# A minibinder against a cyanobacterial anti-anti-sigma factor

A glutamate stood on a short loop between two helices of the target, its negative charge flanked by leucine, isoleucine and threonine side chains. That target was an anti-anti-sigma regulatory factor from Cyanobacteriota, and its partner was a helical minibinder of 72 residues. Nothing was measured in a laboratory: all structures and outcomes were computed.

Target sequence: MGVNPCILADSQDTHRSREEICMNVVIQPQGNLDLKASAMLQQNIARLAWEKYNRWFIDLGEVTTVSHSGLIALITANQLAKKTGRRLSLCNLKGSVMYLLEITELDRLLDILSDDDEPMGVVDKIVF

Starting binder sequence: SKKSPEELLDEMLENNDPDESAEEAEKKIVEILKQGNKKEMKKEARKKIKETKDEDVMIYFILLLIALIFSQ

Predicted structure:
Amino acid sequence: MGVNPCILADSQDTHRSREEICMNVVIQPQGNLDLKASAMLQQNIARLAWEKYNRWFIDLGEVTTVSHSGLIALITANQLAKKTGRRLSLCNLKGSVMYLLEITELDRLLDILSDDDEPMGVVDKIVF
Amino acid sequence: SKKSPEELLDEMLENNDPDESAEEAEKKIVEILKQGNKKEMKKEARKKIKETKDEDVMIYFILLLIALIFSQ
């Protein structure tokens, strides 16, 4: 990480932000989003709704395949974020995962960070 | 001019001109399912996802599309 999380939040709101504390969390599944990993993702996302983080990232850089349950977990996470006033983004998608999101049209629902890749200014990280 | 909820719903359904409502899209997909043509069902679901402005409708058809892709 090259920057302070608070600086990242300011740069995304560009020019009129006052300095505010950024509350970013990154969730990083390690390996395929099979049934078990999907349940763990749902569990962690549900827990985040009770915590202070207002910016949620799911880092899929270690994920090569996503099961049916994995896609449902991503939809559920997105809807929970929206209902609780948080922003969820996916990042670091491998081409196989991006293709799956395209053929299921989930790229129309989910916010996918397009290139540079990593969330800047990570505050906390959940790996599983 | 105030309209009852029923009048607003009827007006929405009538003002969906040549566009299909979610109910009409569901009926079409059910009919195609009876014929066992998954390729056409996927095509109709994708069309509705792209056309709708209602996120709940979009999610419904995305879930259907996922089920079609992972079934067999």

The glutamate was the target's E105, and it initially formed salt bridges with R46 and K50 of the binder's third helix. The binder's fourth helix laid I59, I62, L65, I66, I69 and F70 across the adjoining surface. Each round mutated the binder, starting from the best design so far.

## Round 1. Positions 62 and 70

The predicted verdict on I to V at position 62, with F to I at position 70, was reduced binding. Both fourth-helix side chains became smaller. V62 still met the target's E105 and L106 and added L109, while I70 kept the target's H68 and L71 but lost S67. Poorer coverage at position 70 may have been responsible, though the effects were not separated. The starting design was retained.

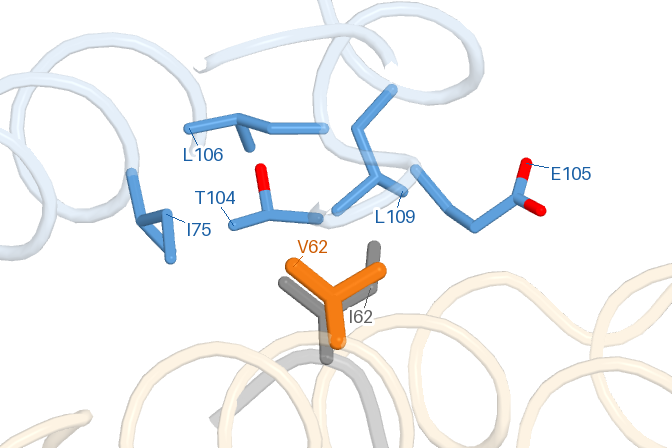
I to V at position 62, with the old side chain gray, the new one orange, and target residues including E105, L106 and L109 blue. The close-ups each come from a single predicted structure, whose polar contacts are dashed; the text goes by what most predictions agree on, which may be fewer bonds.

## Round 2. Positions 65 and 70

With L to R at position 65 and F to V at position 70, the hold on the target was expected to weaken. R65 stayed against the target's T104 and E105 and hydrogen-bonded to its I103 backbone, but the binder's R46 lost its own bond there. V70 reached only the target's H68, giving up S67 and L71. One hydrogen bond had apparently replaced another while packing shrank, and the pair was dropped.

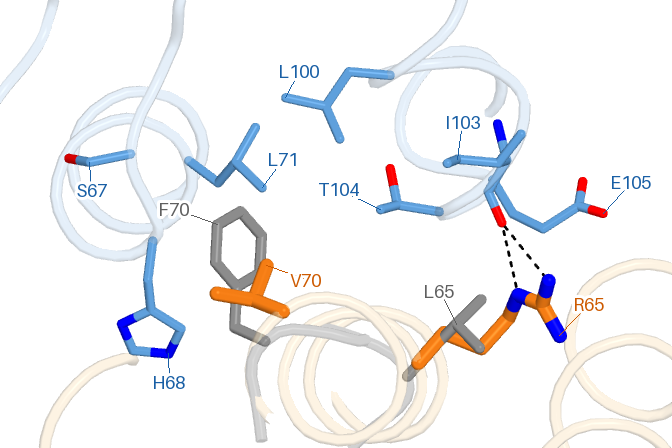
L to R at position 65 and F to V at position 70, near the target's S67, H68, L71, I103 and T104.

## Round 3. Positions 59 and 62

I to D at position 59 and I to K at position 62 probably impaired binding severely, according to the prediction. The binder's I59 had rested on the target's Q79 and L109, and I62 on its E105 and L106. The variant could not be placed reliably and was discarded. Burying a charge means stripping away its water, a plausible penalty beside these leucines.

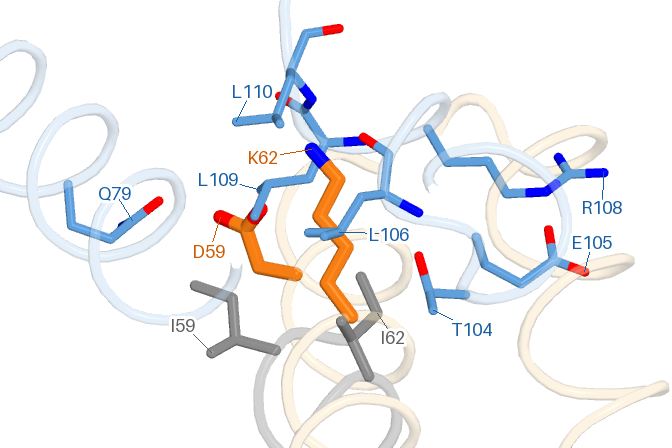
I to D at position 59 and I to K at position 62, overlaid on the earlier pose beside the target's Q79, E105, L106 and L109.

## Round 4. Positions 69 and 70

After I to M at position 69 and F to L at position 70, the design ended up a much weaker predicted binder. M69 preserved contact with the target's I103 and T104, whereas L70 held H68 but lost S67 and L71. Hydrophobicity alone seemed insufficient at this end of the fourth helix, although the contacts did not explain so large a decline. Neither mutation was kept.

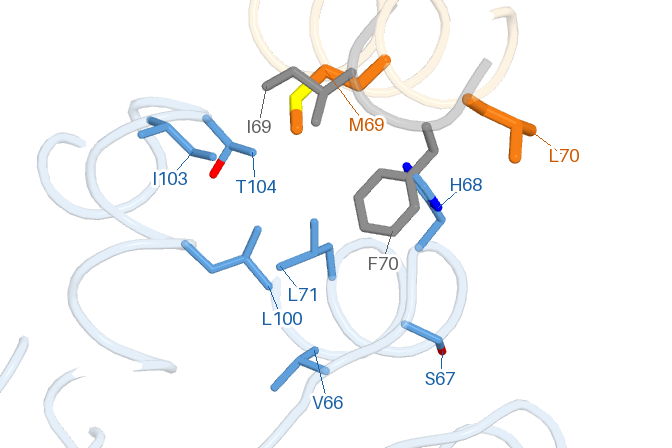
I to M at position 69 and F to L at position 70, with the target's S67, H68, L71, I103 and T104.

## Round 5. Position 28

For K to E at position 28, the computed verdict was improved binding. Neither side chain, on the binder's second helix, made lasting contact with the target. New contacts appeared on the first helix instead, where the binder's L8 met the target's H68 and the binder's M12 met its I72. The charge reversal may have acted indirectly, by altering how the helices sat. This became the best design so far.

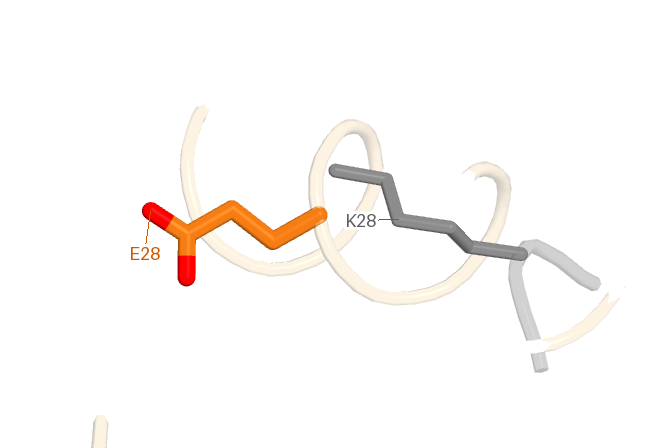
K to E at position 28, with the old binder overlaid on the new pose and no target residue close enough to draw.

## Round 6. Positions 50 and 63

With K to R at position 50 and L to A at position 63, binding was expected to persist about unchanged. R50 made a salt bridge to the target's E105, which K50 by then lacked, but stayed near the target's positive R108. A63 gave up a glancing contact with the target's I72 and I75. The effects may have been small or offsetting, and the pair was not adopted.

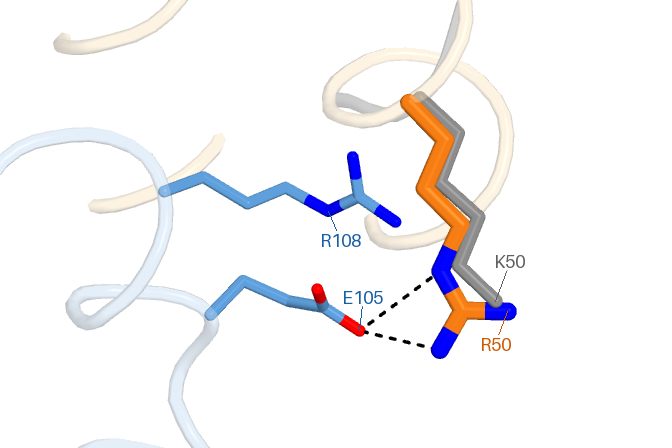
K to R at position 50, beside the target's E105 and R108.

## Round 7. Positions 46 and 55

R to N at position 46 and E to Q at position 55 were predicted to impair binding greatly. R46 had paired with the target's E105 and hydrogen-bonded to its I103 backbone; the shorter N46 scarcely reached E105. On the fourth helix, Q55 replaced a salt bridge to the target's K82 with a hydrogen bond. The binder's L8 and M12 also lost their contacts as its E26 met the target's H68, suggesting a wider shift. The variant was set aside.

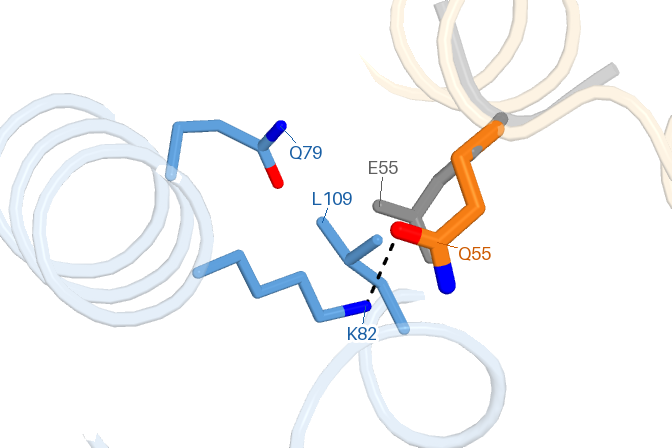
E to Q at position 55, with the target's Q79, K82 and L109.

## Round 8. Position 51

After E to A at position 51, the modelled design bound much like the best design so far. This third-helix position had no persistent target contact with either side chain, which probably explained its tolerance. The neighbouring K50 gained a salt bridge to the target's E105 without evident benefit, and E51 was retained.

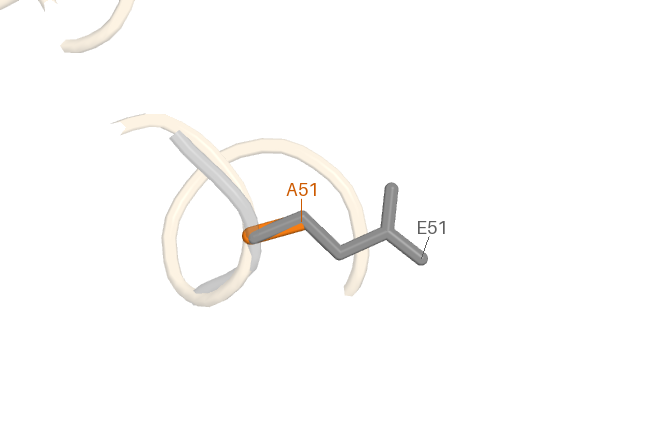
E to A at position 51, with no target residue near enough to show.

## Round 9. Positions 16 and 50

The predicted verdict on N to F at position 16, with K to R at position 50, was stronger binding. N16, in the loop after the binder's first helix, had not engaged the target. F16 lay against the target's I72, I75 and T76, a largely nonpolar patch suited to an aromatic ring, and the binder's M12 and N15 gained contacts nearby. R50 again paired with the target's E105. Since it had brought no net gain in round 6, F16 was the likelier contributor. Both mutations were carried forward.

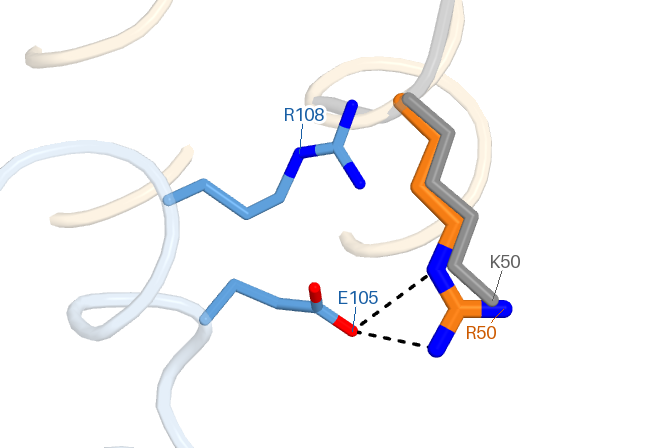
K to R at position 50, shown with the target's E105 and R108.

## Round 10. Positions 49 and 50

With I to R at position 49 and R to M at position 50, binding was expected to weaken sharply. On the third helix, I49 had leaned on the target's E105 while R50 paired with its charge. No dependable arrangement emerged for the variant, so contacts could not show which mutation mattered. Both were rejected.

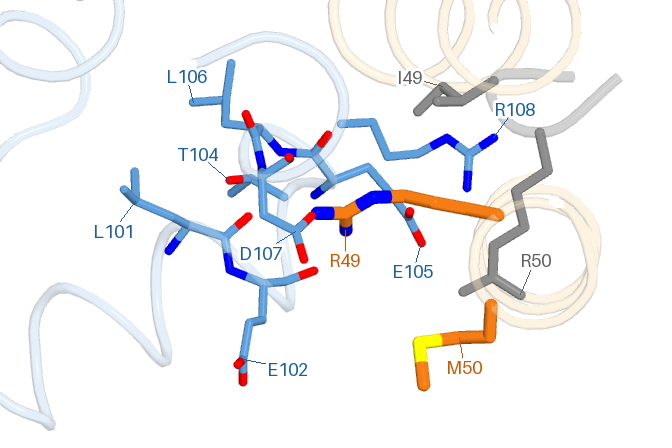
I to R at position 49 and R to M at position 50, overlaid on the earlier pose near the target's T104, E105 and R108.

## Round 11. Positions 65 and 70

L to Q at position 65 and F to M at position 70 made little difference to predicted binding. Q65 kept the target's T104 but not E105, and M70 touched its S67 and H68 but not L71 or L100. Unlike isoleucine, valine and leucine, the longer, flexible methionine still reached S67, a possible reason for its tolerance, although the accompanying mutations differed. The best design so far stood.

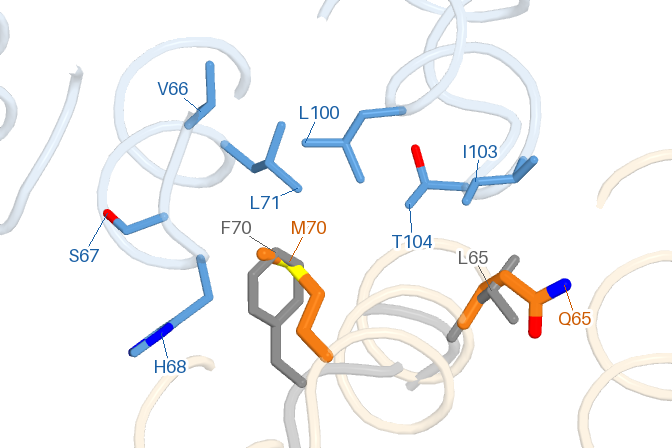
L to Q at position 65 and F to M at position 70, among the target's S67, H68, L71, L100 and T104.

## Round 12. Positions 49 and 62

After I to R at position 49 and I to W at position 62, the design ended up a far weaker predicted binder. I49 had contacted the target's E105 and I62 its L106, but their replacements could not be located with confidence. Tryptophan may have crowded the interface, yet R49, shared with round 10, was also suspect. Neither was kept.

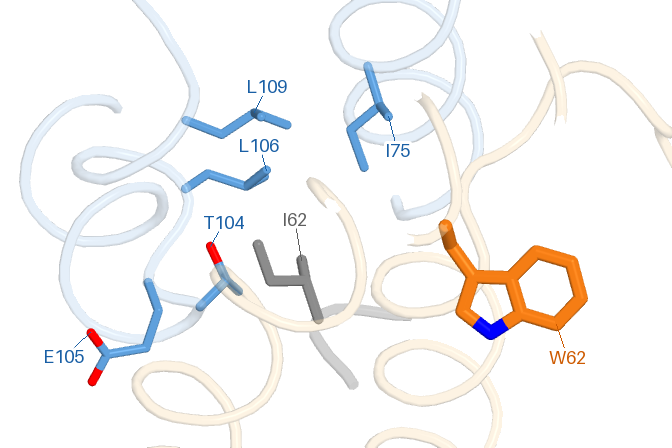
I to W at position 62, overlaid on the earlier pose with the target's I75, E105, L106 and L109.

## Round 13. Positions 15 and 59

For N to Y at position 15 and I to Q at position 59, the computed verdict was essentially unchanged binding. At the end of the first helix, Y15 kept the target's I72 and added Q42. Q59 only grazed the target's I75, Q79 and L109, where isoleucine had nestled, while the binder's D56 gained a salt bridge to the target's K82. Gains and losses perhaps cancelled, and the pair was not adopted.

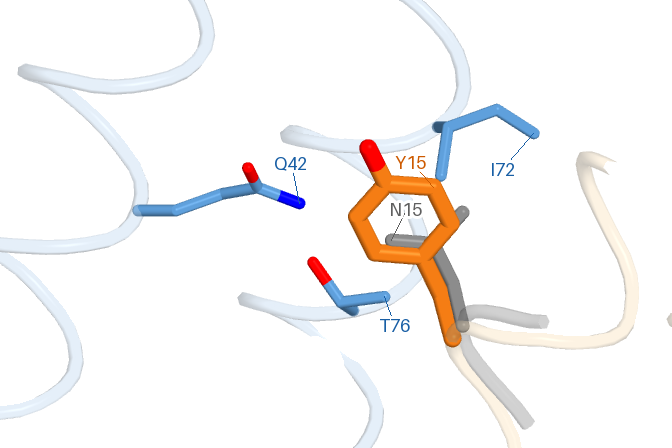
N to Y at position 15, beside the target's Q42, I72 and T76.

## Round 14. Position 72

With Q to N at position 72, binding was expected to stay about the same. The binder's terminal residue merely exchanged one amide for a shorter one, and neither settled against the target. The glutamine remained.

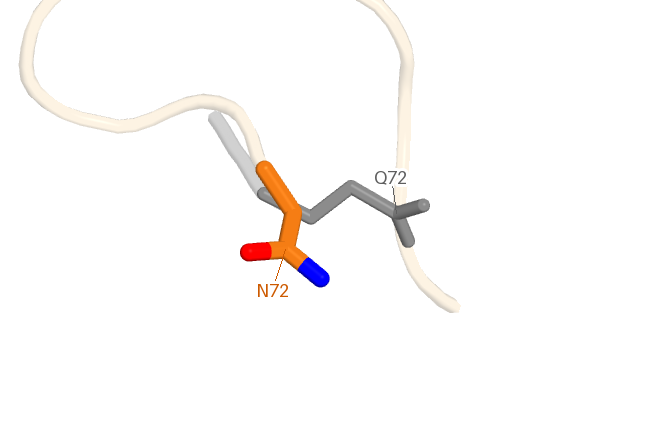
Q to N at binder position 72, with no target residue within drawing range.

## Round 15. Position 63

L to M at position 63 probably impaired binding, as modelled. L63, on the fourth helix, had only brushed the target's I72 and I75. M63 pressed on I72, but the binder's N15 and F16 both lost that residue, and F16 also lost the target's T76. Methionine seemingly competed for surface that was already well covered, and it was not retained.

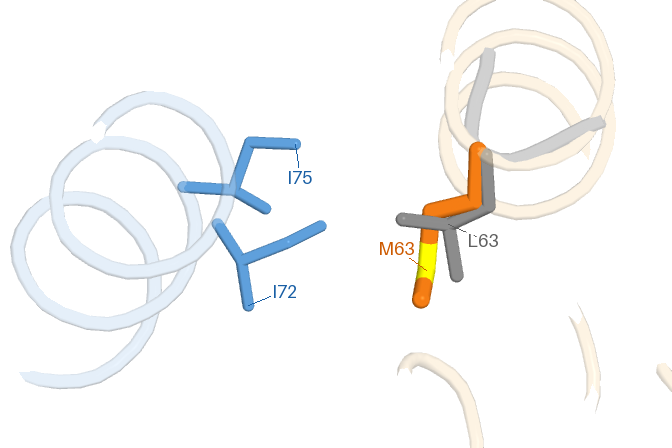
L to M at position 63, with the target's I72 and I75.

## Round 16. Position 50

After R to M at position 50, the design was predicted to bind about as well as the best design so far. M50 still lay against the target's R108, shedding both the salt bridge to its E105 and the like-charge encounter with R108. Attraction and repulsion may have roughly balanced. R50 stayed, but the result pointed to R49 as the likely liability in round 10.

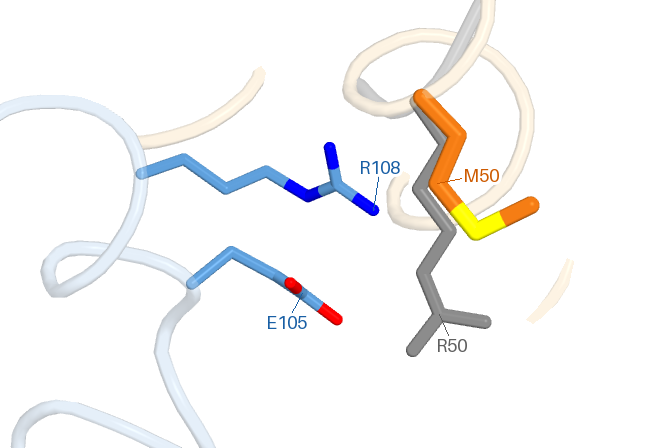
R to M at position 50, near the target's E105 and R108.

## Round 17. Position 16

The predicted verdict on F to E at position 16 was reduced binding. The ring's contacts with the target's I72, I75 and T76 disappeared, as did that of the binder's N15 with I72. Glutamate presumably preferred water to this patch. This single mutation supported a contribution from F16 itself, which was kept.

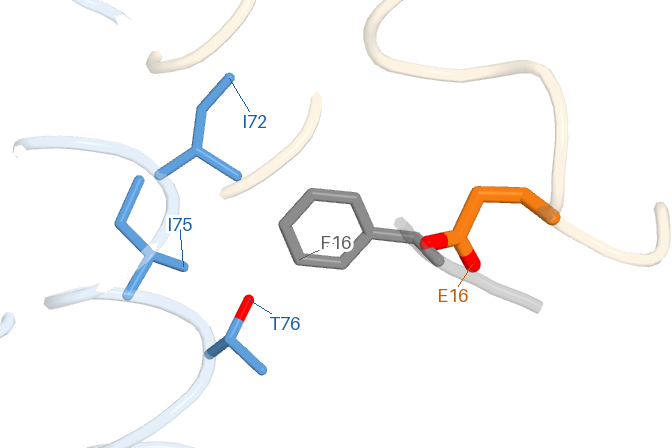
F to E at position 16, beside the target's I72, I75 and T76.

## Round 18. Positions 46 and 55

With R to E at position 46 and E to A at position 55, binding was expected to remain much the same. E46 lost arginine's bonds and put a negative charge near the target's E105, while A55 surrendered the salt bridge to its K82. The contacts did not explain this tolerance, given round 7. Possibly F16 and R50, acquired since, made these pairings dispensable. Neither mutation was carried forward.

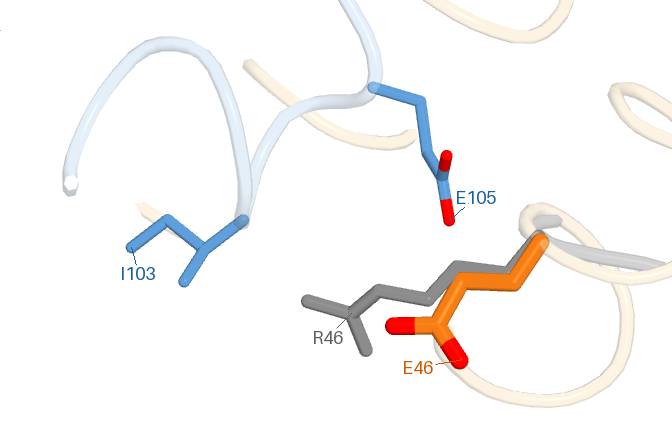
R to E at position 46, with the target's I103 and E105.

## Round 19. Positions 63 and 65

L to T at position 63 and L to W at position 65 were predicted to impair binding severely. T63, like leucine, skimmed the target's I72 and I75. W65 kept the target's T104 and hydrogen-bonded to its I103 backbone but lost E105. The binder's L8 and M12 disengaged while its D19, E20 and A22 found new contacts, suggesting that the bulky ring or the polar threonine had repositioned it. The variant was discarded.

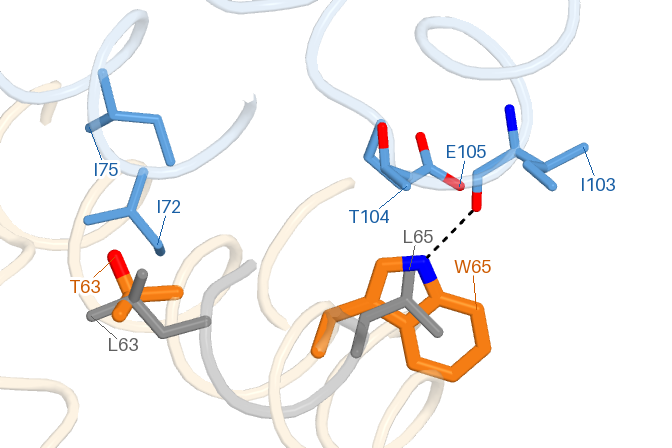
L to T at position 63 and L to W at position 65, with the target's I72, I75, I103, T104 and E105.

## What the target wanted

The best design overall came from round 9 and combined K to E at position 28, N to F at position 16 and K to R at position 50. Its predicted binding was far better than that of the start, and its interface was modelled with confidence.

Final binder sequence: SKKSPEELLDEMLENFDPDESAEEAEKEIVEILKQGNKKEMKKEARKKIRETKDEDVMIYFILLLIALIFSQ

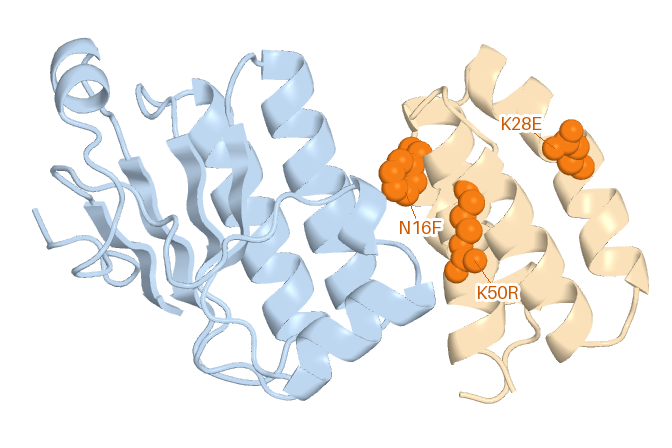
The whole final complex, with the target pale blue, the binder pale orange and the side chains that differ from the start as orange spheres.

The predictions favored a nonpolar face on the binder's fourth helix, with I59, I62, L65, I66, I69 and F70 spanning the target from Q79 and L109 to S67 and H68. Position 70 appeared to need the reach of phenylalanine or methionine, while glutamine was tolerated at 59 or 65 in paired mutations. They also favored a second patch, with the binder's L8, M12 and aromatic F16 covering the target's H68, I72, I75 and T76, and a glutamate away from the interface at binder position 28.

Around the target's E105, the binder's nonpolar I49 seemed worth preserving, whereas salt bridges were less consistent guides: position 50 accepted methionine, and the value of R46 and E55 varied with the replacements or the background. The predictions argued against arginine at binder position 49, glutamate at 16 and methionine at 63, and against combining charges at 59 and 62 or threonine at 63 with tryptophan at 65.